The target was a Roadblock/LAMTOR2 domain-containing protein from Methanobacteriaceae.

Target sequence: MRPISEQICEVLEDMQERADIKESYVIRKDGLIFTSSNPHVKNQRIAAMSASLLEIGKKTLEDVGNDDLKRLLITGDKIQIIIMGFSSVALVCSMNSNTNTGMVFLRMKKAVEEIYDIMREAYGSDAI

Starting antibody Fv, with each chain numbered sequentially: VH: QITLKESGPTLVKPTQTLTLTCTVSGFSLTDSGIHWIRQPPGKALEWLGVIWTNGRARYNAAFMSRLTITKDNSKNQVVLTMNNMDPVDTATYYCARAIKGNDYFDYWGQGTLVTVSS VL: DIQMTQSPSSLSASVGDRVTITCKASQDIIPFLAWYQQKPGKAPKLLIYDASNRFTGVPDRFSGSGYGTDFTFTISSLQPEDIATYFCQQYSSPATTFGQGTKLEIK

Here is the predicted structure of the unmutated complex.
């Protein structure tokens, strides 16, 4: 059986080929990088900030409307970042400001399903 | 100005290996994935596989035991190798482009009919 | 693999008629569906991508709609040059699949 990190990296690479995504990461809820699309470039600062933003987003929706967070979109003049939490991890994607974020959301949703299935098979439902 | 052209043998005997070359022009293989798709006479299109911009290939599970897709970015060539050909593999073989960030095929080669018979 | 069921398998219509072709996916493919035209002996040509967007240079009479599992392709006023086979493609999964095609003829 191939390493889980390699299987997840392939999902990230395939997602990036099928969407206009520059970099992608699977991060843990504690802000550490679990897997990145480029294993030679790890940006722990972005991972830590993304985990913190996710927690703030979750708390905001809970407090305002007792609702669950689906995703965060951070839009600047040059770059955009989308963060999707799932289970004990999150998918983080960066892209140019002119990228169609609607299509990226849909690709990320499919990738999350694939990554969740890989983790569930490797660790079991109780561990994720 | 964007073109793809398939070349290779048009007749192959059963059990032989098919090798087809897709030669591209007007764009870089570092910007686009190249797919191979075939169409048996009178039947639906079947996707065979892709080679991504990063050089990794992915294959249709039905064919992956006998397919290899490779490329040479500097030569603008993508090569399909399919082992153990059978008469049911008789089809027109196409290469097609999908620009990175798109998954539909905006440009196709003209196709090459490969007949597998004794 | 995601199965694409296309209907009808063949269709005869008169010039000026509205023509409708459907594709149904075995799973939710969101809007990741394209429509192609293929004339005999020729490679397919892209008409519609992401369910509803016309590709560059495609006449206004061609349109598409749908989301999820049910998709429709329409020619608003059939022209003689529209004689061809039309088929859909899903690209929601990495293993893309095609509909069986609809052969369109003029009465």
């Amino acid at each position: 059986m191939r390493p889980i990190s390699e299987q997840i990296c392939e999902v990230l690479e395939d997602m990036q080929e099928r969407a206009d995504i520059k970099e992608s990461y699977v991060i843990r809820k504690d802000g550490l990088i679990f897997t990145s699309s480029n294993p030679h470039v790890k940006n722990q600062r972005i991972a830590a900030m993304s985990a913190s933003l996710l927690e703030i987003g979750k708390k905001t929706l809970e407090d305002v409307g007792n609702d669950d967070l689906k995703r965060l979109l951070i839009t600047g003049d040059k770059i955009q970042i989308i963060i999707m939490g799932f289970s004990s991890v999150a998918l983080v994607c960066s892209m140019n400001s002119n990228t169609n974020t609607g299509m990226v959301f849909l690709r990320m949703k499919k990738a999350v399903e694939e990554i969740y299935d890989i983790m569930r098979e490797a660790y079991g439902s109780d561990a994720i | 100005q964007i073109t793809l052209k398939e070349s290779g043998p048009t007749l192959v005997k059963p059990t032989q290996t098919l090798t087809l070359t897709c030669t591209v022009s007007g764009f870089s293989l570092t910007d686009s994935g190249i797919h191979w798709i075939r169409q048996p006479p009178g039947k639906a299109l079947e996707w065979l596989g892709v080679i991504w911009t990063n050089g990794r290939a992915r294959y249709n599970a039905a064919f992956m035991s006998r397919l290899t897709i490779t490329k040479d970015n500097s030569k603008n060539q993508v090569v399909l190798t399919m082992n153990n050909m059978d008469p049911v593999d008789t089809a027109t073989y196409y290469c097609a482009r999908a620009i990175k960030g798109n998954d539909y095929f905006d440009y196709w080669g003209q196709g090459t009919l490969v007949t597998v018979s004794s | 693999d995601i199965q694409m069921t296309q209907s009808p398998s063949s269709l005869s219509a008169s010039v000026g008629d509205r023509v409708t072709i459907t594709c149904k996916a075995s799973q939710d493919i969101i809007p990741f569906l394209a429509w192609y035209q293929q004339k005999p002996g020729k490679a397919p040509k892209l008409l519609i991508y992401d369910a509803s967007n016309r590709f560059t240079g495609v006449p206004d009479r061609f349109s598409g709609s749908g989301y999820g599992t049910d998709f429709t392709f329409t020619i608003s006023s059939l022209q003689p040059e529209d004689i061809a086979t039309y088929f859909c493609q899903q690209y929601s999964s990495p293993a893309t699949t095609f509909g069986q095609g609809t052969k369109l003829e003029i009465k």

All structures and outcomes here were computed rather than measured, and real binding may differ.

Trial 1 made the heavy-chain substitution D103Y, and computed binding went down. Asp103, in CDR-H3, had rested against target Arg18 and formed salt bridges with it and with target Arg107. The tyrosine variant could not be placed on the target reliably, so its contacts were unknown. Replacing a compact negative side chain with a bulky neutral ring probably left those arginines without a charge partner. The starting design remained the baseline.

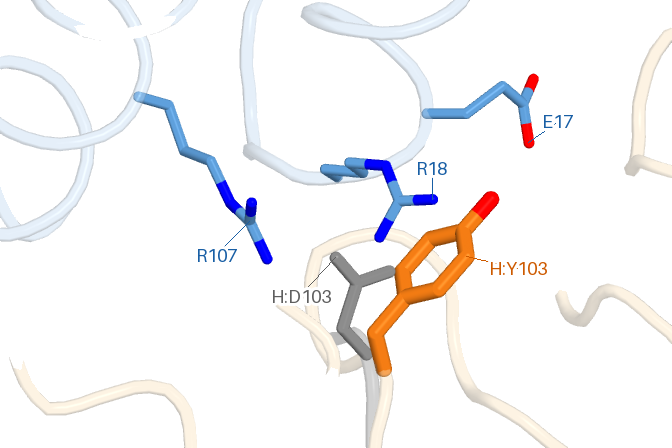
Heavy-chain D103Y is shown with the old side chain in gray, the new one in orange, and target Glu17, Arg18 and Arg107 in blue. Only one of the repeated predictions is pictured each time, with dashes for its possible hydrogen bonds; the text counts only contacts that most of the models share.

Trial 2 made the light-chain substitution P94L, and computed binding went up sharply. Proline and leucine at this CDR-L3 position both lay against target Arg18, and a hydrogen bond from the backbone of light-chain Asp28 to target Lys110 was lost. The contacts alone did not explain so large a gain. A medium-sized aliphatic side chain may have fitted the nonpolar stretch of the arginine better than the small proline ring. This variant became the baseline.

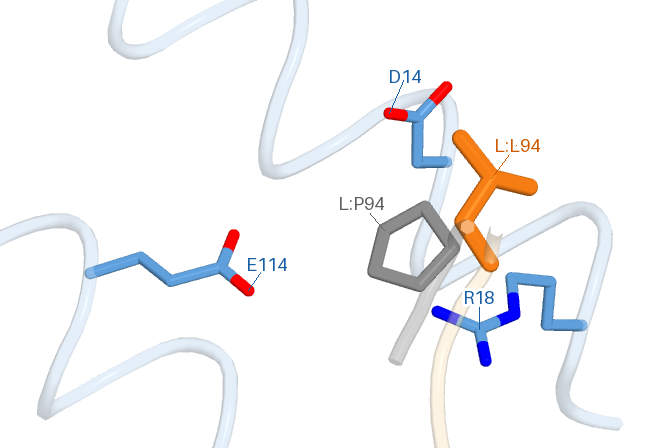
Light-chain P94L is shown with target Asp14, Arg18 and Glu114.

Trial 3 combined heavy-chain W52H, N54R and R58H, all in CDR-H2, and came out behind in the prediction. Trp52 had hydrogen-bonded to target Asp14 and covered target Glu17 and Arg18, whereas the smaller His52 kept only the contact with Glu17. His58 offered target Asp14 a hydrogen bond in place of a salt bridge. Arg54 leaned on target Glu13, which Asn54 had only grazed. Weaker pairing with target Asp14 was a plausible cause, although the substitutions could not be judged separately.

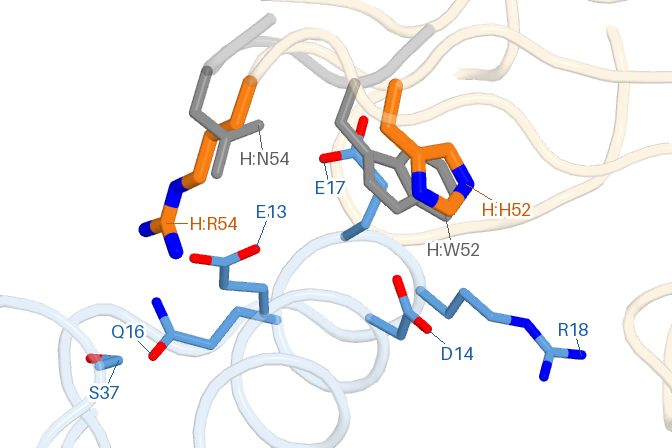
Heavy-chain W52H and N54R appear beside target Glu13, Asp14, Glu17 and Arg18.

Trial 4 paired heavy-chain W52Y with R58K, and the predicted effect was negative. Lys58 preserved the salt bridge to target Asp14. Tyr52 still met target Glu17 but lost the hydrogen bond to target Asp14 and the contact with target Arg18. Farther away, light-chain Pro31 parted from target Leu106, and the backbone of light-chain Ser92 lost its bond to target Arg18. Keeping an aromatic ring and a positive charge was apparently not enough without the original shape and reach.

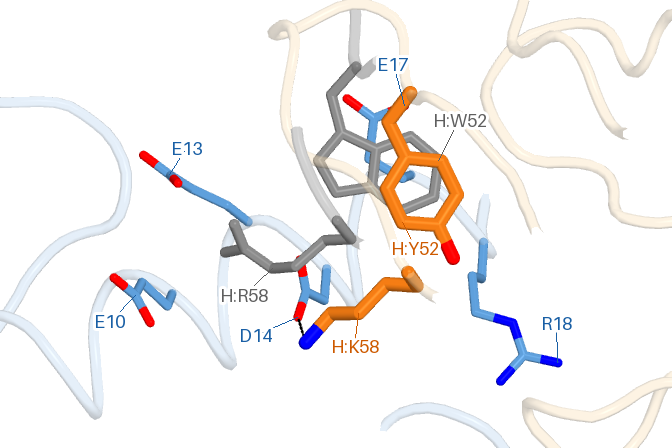
Heavy-chain W52Y and R58K are drawn with target Glu10, Glu13, Asp14, Glu17 and Arg18.

Trial 5 introduced light-chain F32D, which was predicted to be very harmful. Phe32, in CDR-L1, had nestled against target Met103, Leu106 and Arg107. Aspartate formed a salt bridge with the arginine but gave up that packing, and the backbone of light-chain Ser92 lost a hydrogen bond to the same arginine. The new charge pair seemed a poor exchange for a ring covering a largely hydrophobic patch of helix.

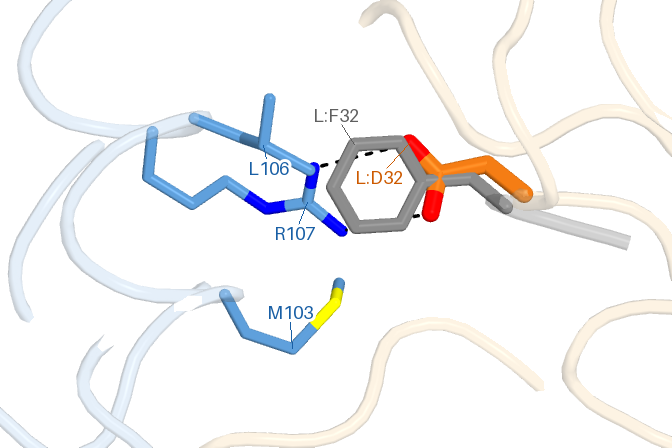
Light-chain F32D is seen with target Met103, Leu106 and Arg107.

Trial 6 introduced light-chain L94I, which was predicted to be harmless, with no clear benefit. Isoleucine kept leucine's contact with target Arg18 and also reached target Asp14. These side chains share their size and hydrophobic character, so the position appeared to tolerate a change in branching. Light-chain Leu94 stayed in the baseline.

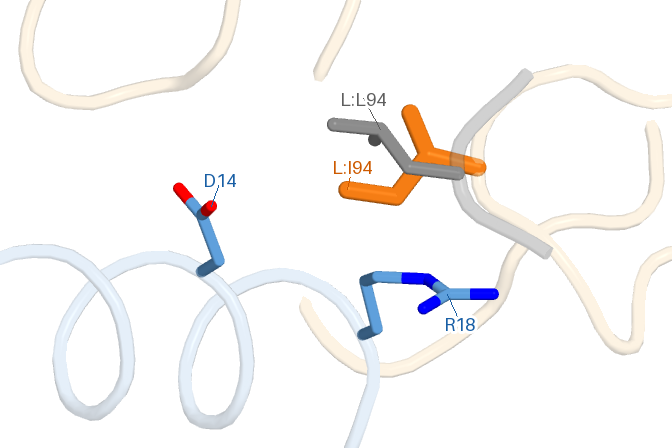
Light-chain L94I is shown next to target Asp14 and Arg18.

Trial 7 paired heavy-chain N54K with I99Q and came out ahead in the prediction. In CDR-H2, Lys54 only brushed target Glu13 and Glu17, as asparagine had. In CDR-H3, Gln99 came marginally within reach of target Glu17, where isoleucine had made no consistent contact with the target. Such faint contacts did not account for the gain. A more positive, more polar surface may have suited the acidic helix opposite, but neither substitution could be credited alone. Both entered the baseline.

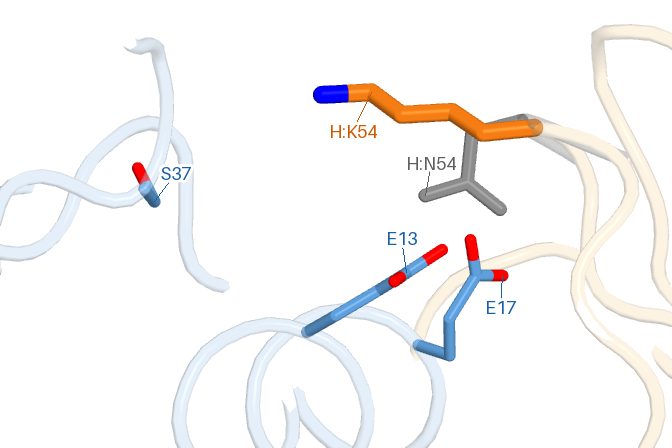
Heavy-chain N54K appears with target Glu13, Glu17 and Ser37.

Trial 8 made the heavy-chain substitution W52F, and computed binding went down. Phenylalanine still lay against target Glu17 and Arg18, but it had no equivalent of the indole NH with which tryptophan could bond to target Asp14. Nearby, heavy-chain Arg56 and Lys100 lost their packing against target Glu13 and Glu17, respectively, while the backbone of heavy-chain Lys54 gained a bond to target Glu17. Together with the histidine and tyrosine variants, this suggested that the site favored both a broad ring and a well-placed hydrogen bond donor.

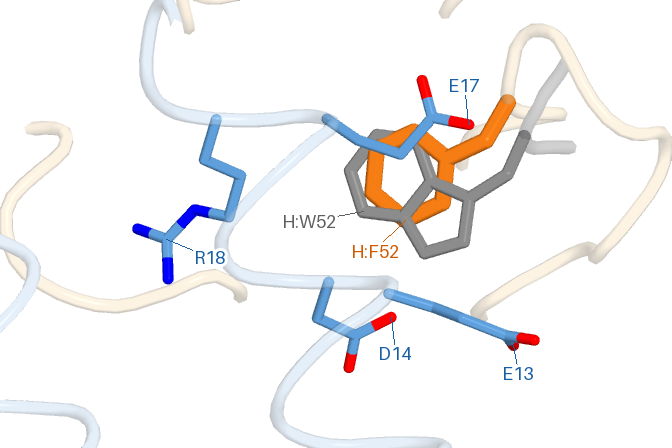
Heavy-chain W52F is drawn among target Glu13, Asp14, Glu17 and Arg18.

Trial 9 combined light-chain P31F and F32K, with a negative predicted effect. Both CDR-L1 positions kept contact with target Met103 but lost it with target Leu106, and Lys32 brought a positive charge close to target Arg107. Light-chain Ile30, Asp50 and Tyr91 also lost contacts with this helix. Heavy-chain Arg58 and Lys100 gained contacts elsewhere without making up the difference. Charge repulsion and poorer hydrophobic cover probably contributed, consistent with the earlier loss of light-chain Phe32.

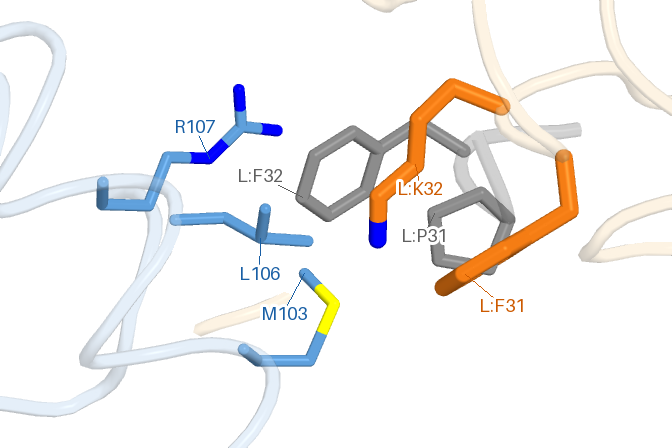
Light-chain P31F and F32K are shown with target Met103, Leu106 and Arg107.

Trial 10 brought together heavy-chain R56N and Q99K and light-chain P31I, and computed binding stayed about level. Arg56, in CDR-H2, had formed salt bridges with target Glu13 and Asp14 and bonded to the backbone of target Glu10. Asn56 made just a hydrogen bond to target Glu13, but heavy-chain Arg58 picked up a salt bridge to that glutamate, which may have compensated. Heavy-chain Lys99 made no lasting contact, and light-chain Ile31 only skimmed target Met103, where proline had sat against both Met103 and Leu106. The baseline was unchanged.

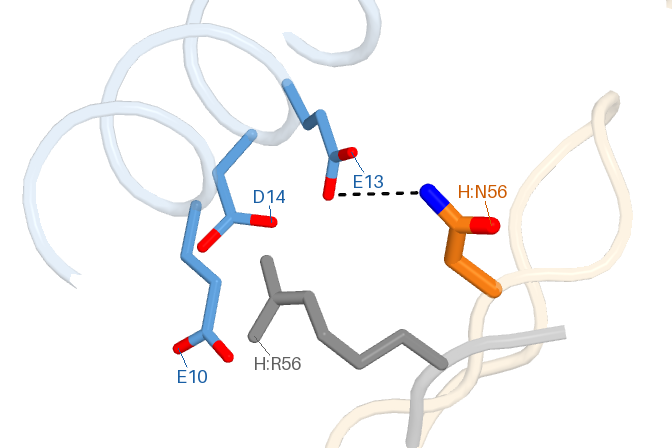
Heavy-chain R56N is seen beside target Glu10, Glu13 and Asp14.

Trial 11 introduced heavy-chain K100R, and the predicted effect was roughly neutral. Lys100, in CDR-H3, had rested on target Glu17. Arginine kept that contact, formed salt bridges with target Glu17 and Asp20, and bonded to the backbone of target Ile21. The richer contacts brought no clear advantage, perhaps because pairing exposed charges costs them favorable interactions with water. The baseline kept lysine.

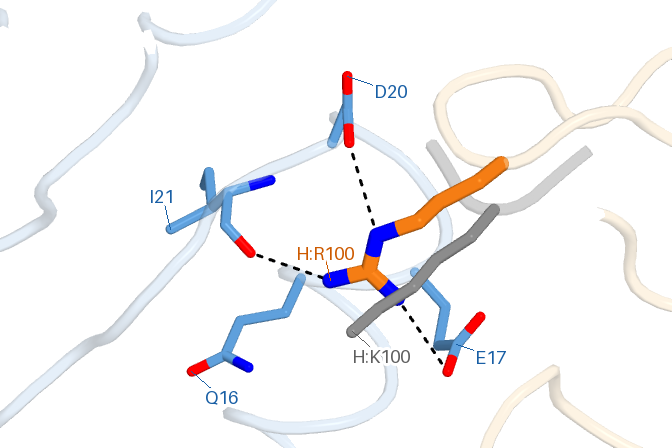
Heavy-chain K100R appears with target Gln16, Glu17, Asp20 and Ile21.

Trial 12 made the light-chain substitution L94W, which came out behind in the prediction. Tryptophan still touched target Arg18, but the backbone of neighboring light-chain Ser93 lost its hydrogen bond to that arginine, and heavy-chain Lys100 no longer rested on target Glu17. The large ring may have crowded a site that accommodated leucine or isoleucine comfortably.

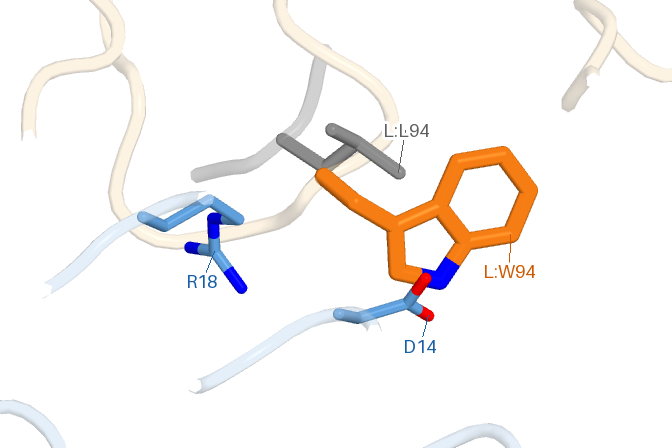
Light-chain L94W is drawn with target Asp14 and Arg18.

Trial 13 introduced heavy-chain G101E, which was predicted to be harmful. Gly101 had joined CDR-H3 to target Glu17 through a hydrogen bond between their backbones. Glutamate lost that bond and pressed against target Asp20, placing negative charges side by side. Heavy-chain Arg56 also lost its bonds to target Glu10 and Asp14, although heavy-chain Arg58 gained a salt bridge to the former. Glycine's lack of a side chain probably allowed a close approach without repulsion.

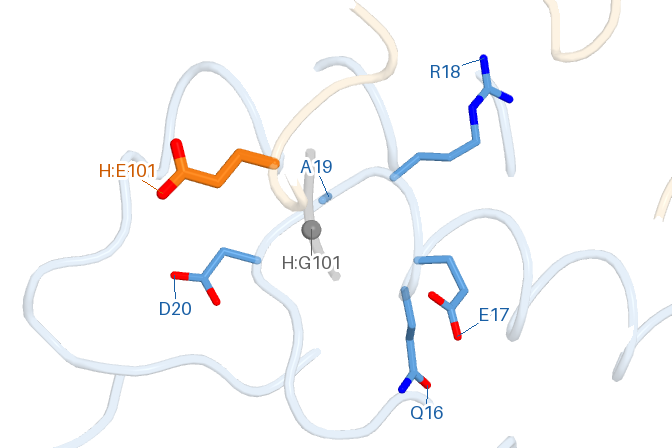
Heavy-chain G101E is shown with target Gln16, Glu17, Arg18, Ala19 and Asp20.

Trial 14 paired heavy-chain K54N with R56N and came out about even in the prediction. Both asparagines hydrogen-bonded to target Glu13. The salt bridges of Arg56 disappeared, and heavy-chain Arg58 again paired with target Glu13 while settling against target Glu10 and Asp14. Neutral polar groups thus seemed adequate on this part of CDR-H2 while the neighboring arginine supplied the charge. Neither substitution was carried forward.

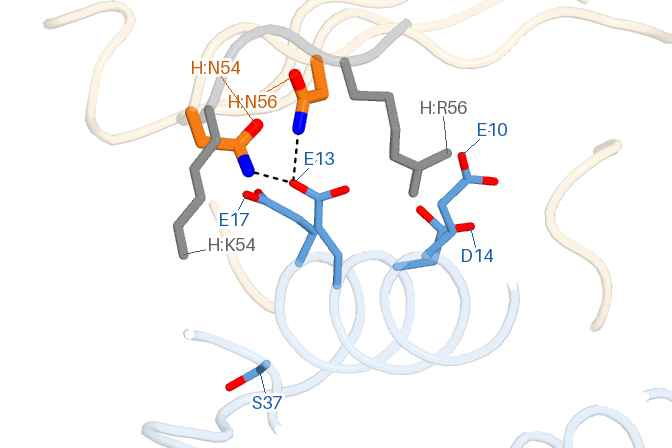
Heavy-chain K54N and R56N appear alongside target Glu10, Glu13, Asp14 and Glu17.

Trial 15 combined heavy-chain R58G and K100P with light-chain F32D, and computed binding went down steeply. No dependable arrangement of the complex emerged, so the new contacts could not be described. The substitutions removed the side chains that had formed a salt bridge with target Asp14, rested on target Glu17, and covered target Met103, Leu106 and Arg107. F32D had been very harmful alone in an earlier prediction and was a likely contributor, while the share of the heavy-chain changes remained unknown.

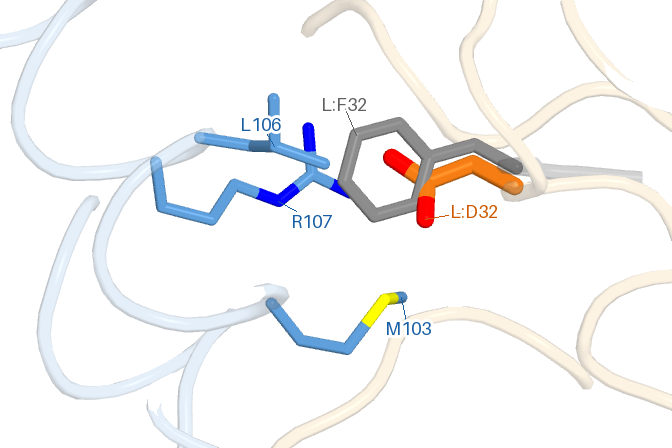
Light-chain F32D is shown with target Met103, Leu106 and Arg107, with the variant laid onto the earlier design's pose.

Trial 16 combined heavy-chain R56Q with light-chain I30D and S93N, and the predicted effect was positive. Heavy-chain Gln56 gave up the arginine's salt bridges but lay against target Glu13 and hydrogen-bonded to it. Heavy-chain Arg58 gained a salt bridge to that glutamate and contact with target Glu10, and heavy-chain Lys100 bonded to the backbone of target Ile21. Light-chain Asp30 still touched target Leu106, and light-chain Asn93 kept the backbone bond to target Arg18. Aspartate may have suited the positive surroundings of target Arg107 and Lys110, but the contacts singled out no cause. All three substitutions entered the baseline.

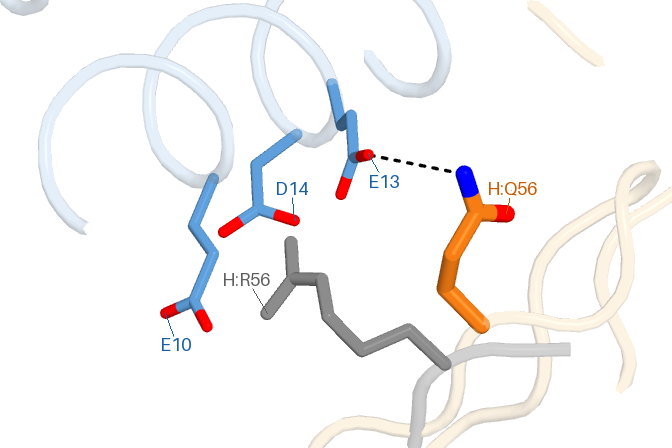
Heavy-chain R56Q is drawn beside target Glu10, Glu13 and Asp14.

The design from trial 16 was the best overall and came out far ahead of the start in the prediction. It carried heavy-chain N54K, R56Q and I99Q and light-chain I30D, S93N and P94L, and its interface was modelled with confidence.

Final sequence: VH: QITLKESGPTLVKPTQTLTLTCTVSGFSLTDSGIHWIRQPPGKALEWLGVIWTKGQARYNAAFMSRLTITKDNSKNQVVLTMNNMDPVDTATYYCARAQKGNDYFDYWGQGTLVTVSS VL: DIQMTQSPSSLSASVGDRVTITCKASQDIDPFLAWYQQKPGKAPKLLIYDASNRFTGVPDRFSGSGYGTDFTFTISSLQPEDIATYFCQQYSNLATTFGQGTKLEIK

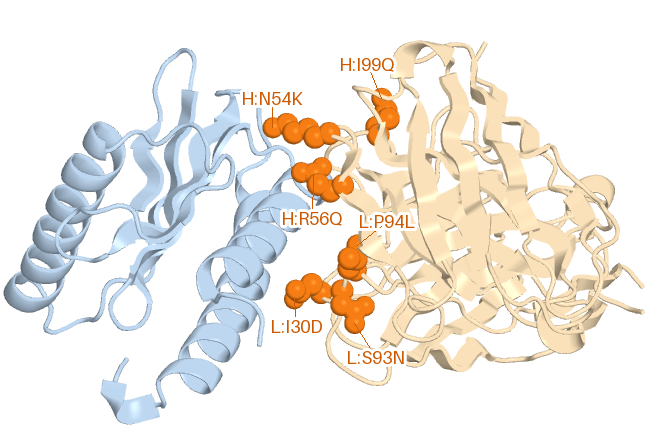
The whole final complex is shown with the target in pale blue, the binder in pale orange, and the side chains that differ from the start as orange spheres.

Against the target's acidic helix, the predictions favored tryptophan at heavy-chain position 52, where it combined broad packing with a hydrogen bond to target Asp14. Heavy-chain Thr53 and the backbone of heavy-chain Gly101 held target Glu17. Heavy-chain Arg58 supplied positive charge, though it was never changed alone, while heavy-chain position 56 accepted a neutral amide and position 100 took lysine or arginine.

Around target Arg18 and Arg107, the predictions favored aspartate at heavy-chain position 103, backbone hydrogen bonds from light-chain positions 91 to 93, and leucine or isoleucine at light-chain position 94. The hydrophobic patch at target Met103 and Leu106 was best served, among the residues tried, by light-chain Phe32.

The changes to avoid, on these predictions, were a charge at light-chain position 32, proline or tryptophan at light-chain position 94, a smaller ring at heavy-chain position 52, tyrosine in place of heavy-chain Asp103, and an acid at heavy-chain position 101 beside target Asp20. Extra salt bridges did not by themselves raise computed binding, and they did not make up for lost hydrophobic packing.